User: The target is the small subunit of exodeoxyribonuclease 7 from Eubacteriales: MNQQNKEIPVSELTFEESLKELENIVSRLESNNLTLDEALELFKRGISLSAHCSAMLDKAEGLIKILTQDRDKYEEMPFDPLEGETNGF
The starting design is an 89-residue minibinder: MSPREKKLARLLQEAKDLIAQLQTMVAAFKAKFEEWGSTAAAWVANGKDPGLDKQKKVLIPQLKKMLKDIKKVNAELQGVLKKIGEVMQ

Modelled complex:
């Protein structure tokens, strides 16, 4: 589970960071250097990362819809709809 | 509509289309990754059966290709988002 303080909570990762970690997870699961417990933890994290990517895309879709209808709102924040989020207010 | 407004509308539509594509691709990746997990669980439950090990291993190249494709489409999206930001300035 814990990788010596190296793992960032999934909710804090950007879309690109999530994809990079998914790529690493798949590569590690391909190797035969993992215990069963290690493989299970990596699999669980991969599922969480995939769900996080989906949620970020849903949010990005909503932001694009707002910008299409009300462009003034984008001027109040940086335009990076795939930036990671820590909670879902 | 001004040339700037026409460009922004086109870029927003491109972003919408790329996000929809990514939503489909990430969902497919998640489903395939869950298939890997189910196959791996069955592999353990059936005495590490060689047939199930082969099935599990066949899924890895598919997962890698899916992530490569997702990364490629995301790179296109990031380019479009950058252009949107530039037009809005």
């Amino acid at each position: 589970m814990n990788q010596q303080n190296k793992e960032i909570p999934v909710s804090e990762l950007t879309f690109e960071e999530s994809l990079k970690e998914l790529e690493n997870i798949v590569s590690r699961l391909e190797s035969n250097n993992l215990t069963l417990d290690e493989a299970l933890e990596l699999f669980k994290r991969g599922i969480s990362l995939s769900a996080h990517c989906s949620a970020m895309l849903d949010k990005a879709e909503g932001l694009i819809k707002i910008l299409t209808q009300d462009r003034d709102k984008y001027e109040e924040m940086p335009f990076d709809p795939l930036e990671g989020e820590t909670n879902g207010f | 509509m001004s040339p700037r407004e026409k460009k922004l509308a086109r870029l927003l539509q491109e972003a919408k289309d790329l996000i929809a594509q990514l939503q489909t691709m990430v969902a497919a990746f998640k489903a395939k990754f869950e298939e890997w997990g189910s196959t791996a669980a069955a592999w353990v439950a059936n005495g590490k059966d060689p047939g199930l090990d082969k099935q599990k291993k066949v899924l890895i190249p598919q997962l890698k290709k899916m992530l490569k494709d997702i990364k490629k489409v995301n790179a296109e999206l990031q380019g479009v988002l950058k252009k949107i930001g530039e037009v809005m300035q």
How does it sit?

Advisor: All structures and binding outcomes here are computed, not measured. The binder lays two helices against a largely helical target. On the first, I19, L22 and V26 cover the area around target L57 and A60, while F33 and W36 meet target L29 and F43. The second runs along target F15, L19, L22 and V26, with binder K64 and K71 forming salt bridges to target E30 and E23.

User: The first step changes the binder's V to H at position 26, F to W at position 33 and I to L at position 70. What happens?

Advisor: The variant is inferior by the score. The original residues touch target L57, F43 and F15, respectively, and the variant cannot be placed reliably. Added polarity or altered shape may disturb these hydrophobic contacts.

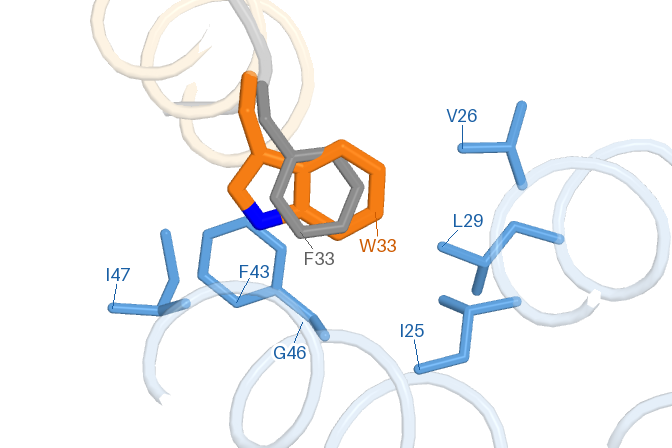
F to W at position 33, overlaid on the parent pose, with the old side chain gray, the new orange, and target residues including L29 and F43 blue. Throughout, dashed lines are the polar contacts of just the one model drawn; some don't hold up in repeat predictions, and the text doesn't count them.

User: What about W to Y at position 36 with N to D at position 74?

Advisor: The pair is predicted to be damaging. Binder W36 normally rests against target L29 and F43, and binder N74 against target F15. The new arrangement is uncertain, and either mutation could be responsible.

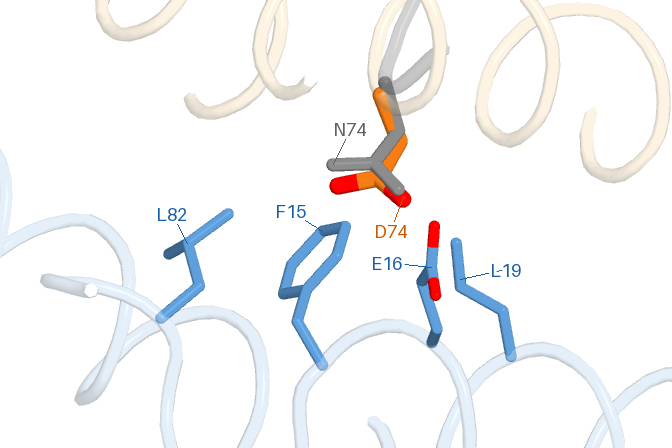
N to D at position 74, overlaid on the parent pose near target F15, E16 and L19.

User: And W to Y at position 36 alone?

Advisor: That is also inferior by the score, with no dependable pose. Tyrosine probably covers target L29 and F43 less well than tryptophan's larger ring system.

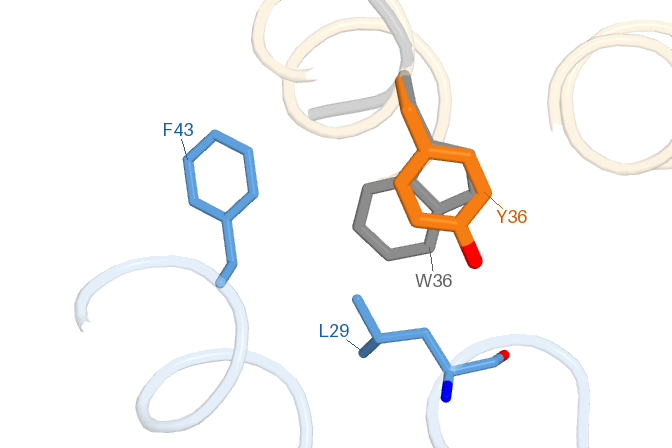
W to Y at position 36, overlaid on the parent pose beside target L29 and F43.

User: How do A to E at position 15 and I to V at position 19 fare?

Advisor: They are predicted to be advantageous, and both enter the parent sequence. Binder E15 keeps alanine's contact with target I64. Binder V19 retains target A60 and E61 and adds L57 and I64. Binder K16 also reaches I64, while binder L12 and M88 lose their contacts. The smaller valine may let the helix settle differently, though neither mutation is tested alone.

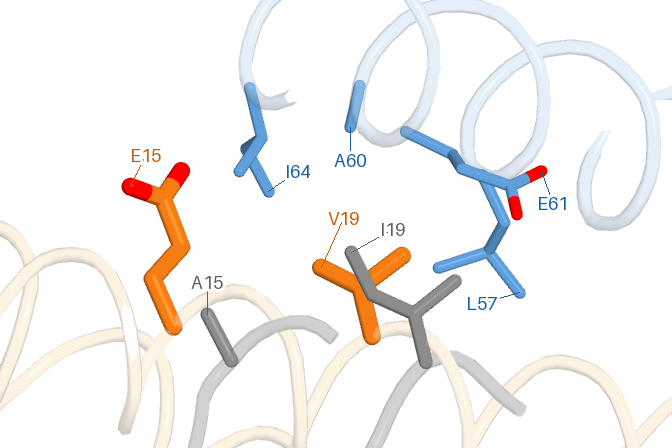
A to E at position 15 and I to V at position 19, with target L57, A60, E61 and I64.

User: Next, F to S at position 33 and K to H at position 64?

Advisor: By the score, this is far inferior, and no clear binding mode emerges. Serine likely leaves a gap where binder F33 meets target L29, F43, G46 and I47. Mostly neutral histidine would struggle to replace lysine's salt bridge to target E30.

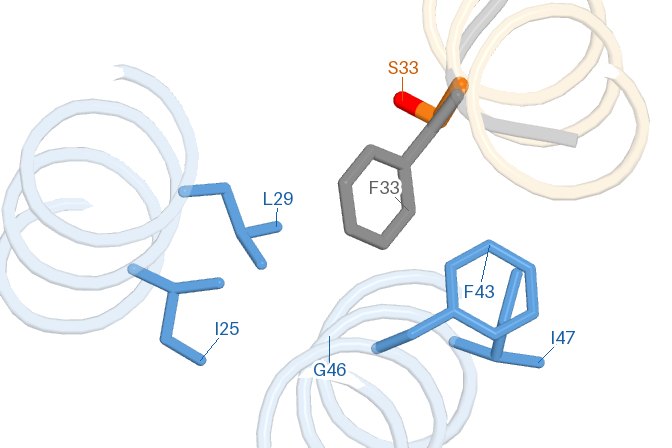
F to S at position 33, overlaid on the parent pose among target L29, F43, G46 and I47.

User: What of E to R at position 34, G to N at position 37 and L to D at position 67?

Advisor: Together they are predicted to be very damaging. In the parent, E34 touches target I47, G37 grazes target F43, and L67 lies on target L22 and E23. The variant's placement is unresolved, but an aspartate between a leucine and an acid is a plausible cost.

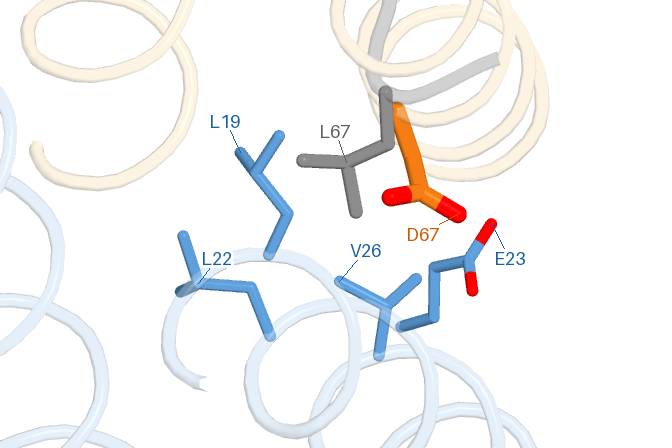
L to D at position 67, overlaid on the parent pose near target L22 and E23.

User: And M to K at position 1 with E to L at position 5?

Advisor: This step is far inferior by the score and yields no trustworthy pose. Neither original residue touches the target consistently, so the contacts do not explain it.

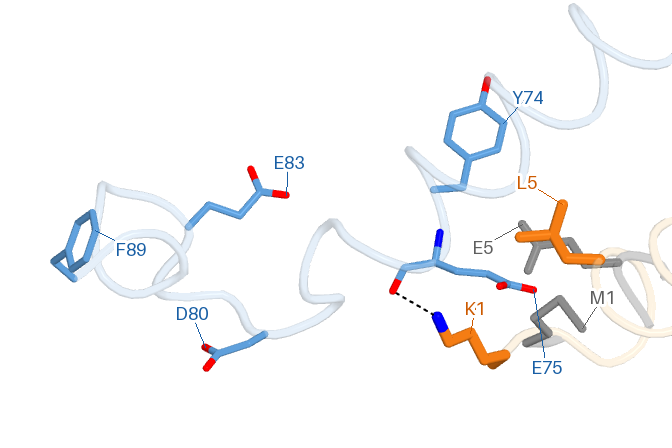
M to K at position 1 and E to L at position 5, with target Y74, E75, D80 and E83.

User: What does W to Y at position 36 do in the current parent sequence?

Advisor: Here it is predicted to be severely damaging, again without a settled pose. Two backgrounds now suggest that target L29 and F43 favor tryptophan's broad face.

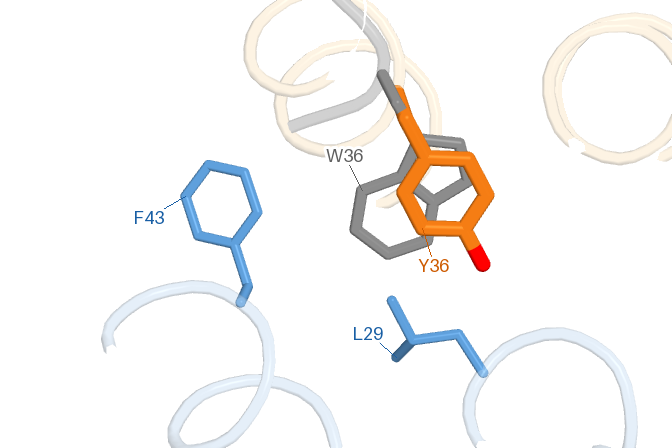
W to Y at position 36, with target L29 and F43.

User: How about L to V at position 22, L to Y at position 67 and N to D at position 74?

Advisor: The result is far inferior by the score, and its contacts are uncertain. Binder L22 ordinarily touches target L57, and binder L67 target L22 and E23, so resizing them could spoil the fit. Binder N74 now hydrogen-bonds to target E16, which aspartate might repel.

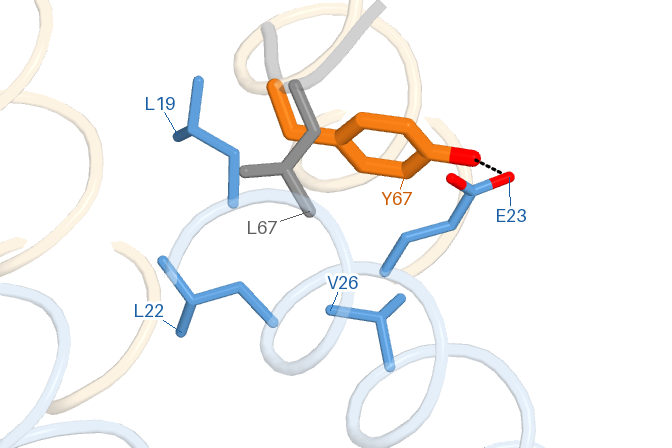
L to Y at position 67, with target L19, L22, E23 and V26.

User: And V to D at position 26 alongside L to Y at position 67?

Advisor: That combination is predicted to be highly damaging, leaving no reliable placement. Aspartate would put charge where valine meets target L57, and tyrosine may crowd target L22 and E23. Their effects cannot be separated.

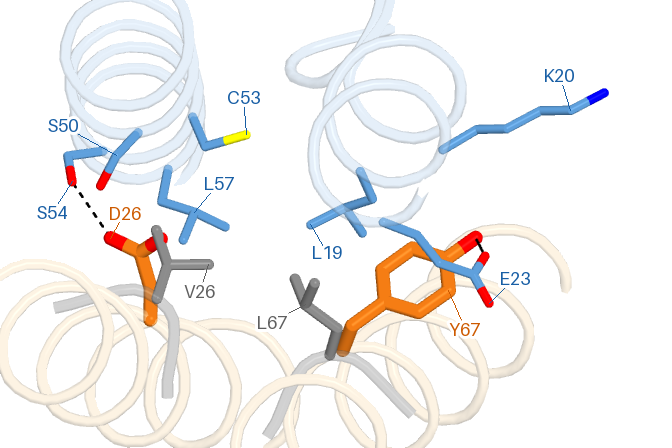
V to D at position 26 and L to Y at position 67, with target L19, E23, S54 and L57.

User: What follows from K to N at position 64?

Advisor: It is far inferior by the score. Lysine lies across target V26 and pairs with target E30. The new pose is unclear, but short, neutral asparagine probably lacks both the reach and the charge for that role.

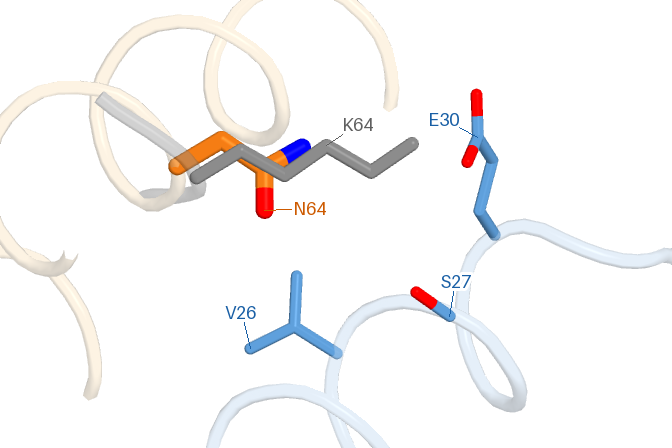
K to N at position 64, overlaid on the parent pose near target V26, S27 and E30.

User: What about M to K at position 1, Q to V at position 23 and G to V at position 37?

Advisor: These are predicted to be strongly damaging, with no well-defined complex. Valine cannot make binder Q23's hydrogen bonds to target D58 and E61. Added bulk near target F43, or the mutation at the binder's tip, could also contribute.

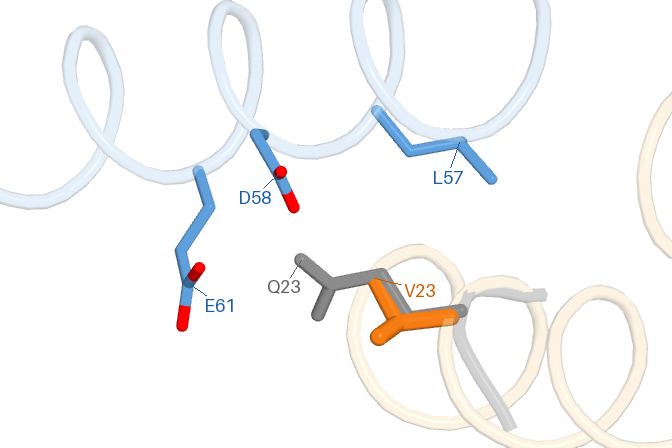
Q to V at position 23, overlaid on the parent pose beside target L57, D58 and E61.

User: And Q to K at position 23, K to G at position 30 and E to M at position 34?

Advisor: This variant is superior by the score and becomes the parent sequence. Binder K23 still touches target L57 and replaces glutamine's hydrogen bonds with salt bridges to target D58 and E61. Binder M34 offers target I47 a nonpolar partner, while binder G30 only brushes target S50 and binder V19 leaves target L57. Charge pairing plausibly helps, but no single mutation can take the credit.

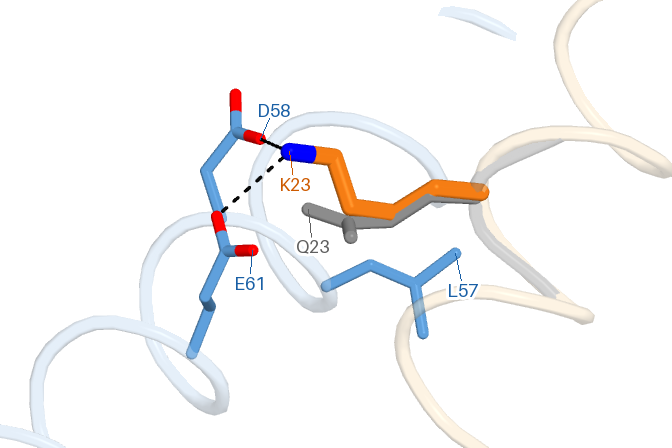
Q to K at position 23, with target L57, D58 and E61.

User: Next, G to K at position 37 with K to G at position 71?

Advisor: The pair is far inferior by the score, and its position on the target is doubtful. Glycine removes the side chain that covers target L19 and pairs with target E23, while the new lysine may crowd target F43.

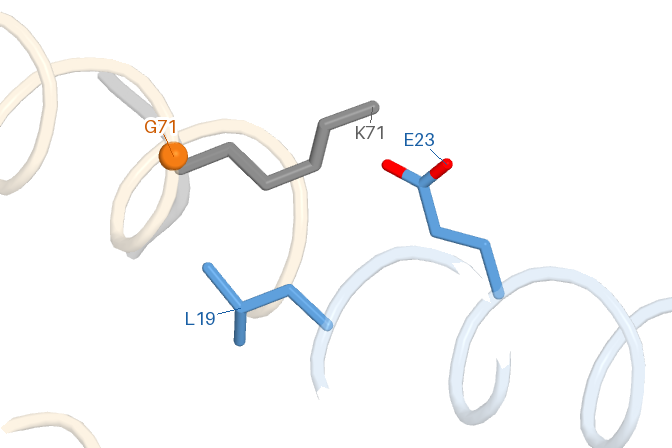
K to G at position 71, with target L19 and E23.

User: What does L to R at position 77 do?

Advisor: It is predicted to be highly advantageous and joins the parent sequence. Leucine has no consistent target contact, and arginine only skims target A60. Binder L12 regains target I64, and binder V19 trades I64 for target L57. The helices may sit a little differently, but these small shifts do not explain so large a gain.

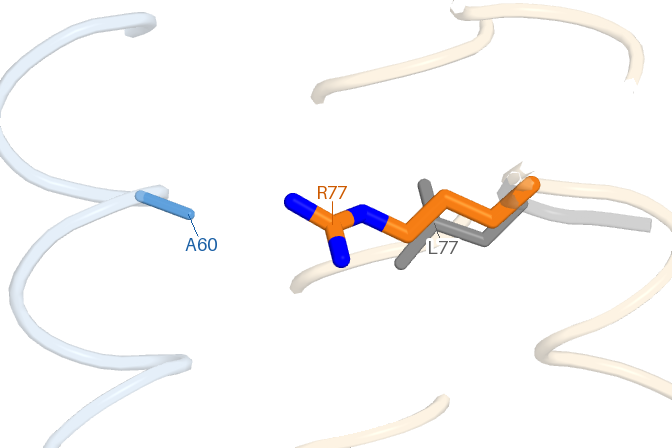
L to R at position 77, with target A60.

User: And F to Y at position 33?

Advisor: It is predicted to be tolerated, faring about the same, so the parent sequence keeps F33. Tyrosine preserves the contacts with target L29, F43, G46 and I47 and adds hydrogen bonds to the backbone of target L42 and F43. These may merely repay the cost of stripping water from its hydroxyl.

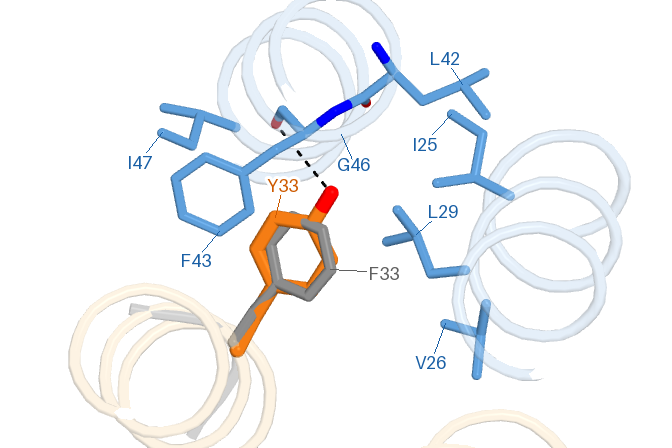
F to Y at position 33, with target L29, L42, F43, G46 and I47.

User: Which design is best overall?

Advisor: The one carrying E15, V19, K23, G30, M34 and R77 is far superior to the start by the score, with a confidently predicted interface: MSPREKKLARLLQEEKDLVAQLKTMVAAFGAKFMEWGSTAAAWVANGKDPGLDKQKKVLIPQLKKMLKDIKKVNAERQGVLKKIGEVMQ

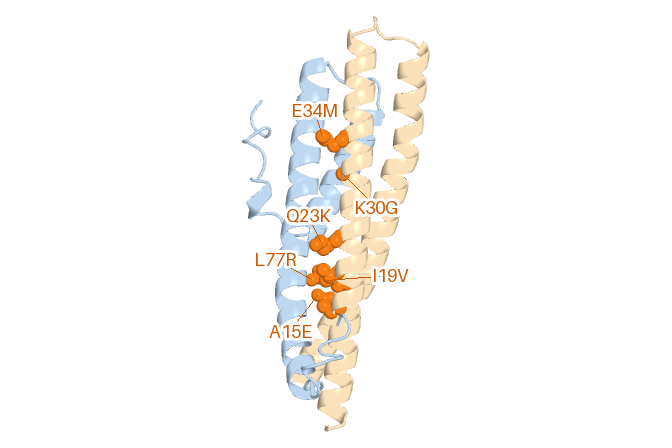
The whole final complex, with the target pale blue, the binder pale orange and side chains that differ from the start as orange spheres.

User: What does this target want from a binder?

Advisor: The predictions favor a hydrophobic face edged with positive charge. Binder W36 and either F or Y at position 33 cover target L29 and F43. Binder V19, L22 and V26 gather around target L57, while binder L67 and I70 meet target L22, L19 and F15. Lysines at binder positions 23, 64 and 71 pair with target acids, and binder N74 hydrogen-bonds to target E16. Binder R77 is favored for reasons the contacts leave open.

Single mutations argue most directly against tyrosine at position 36 and asparagine at position 64. Combined mutations suggest, less firmly, avoiding aspartate at positions 26, 67 and 74, serine at position 33 and glycine at position 71.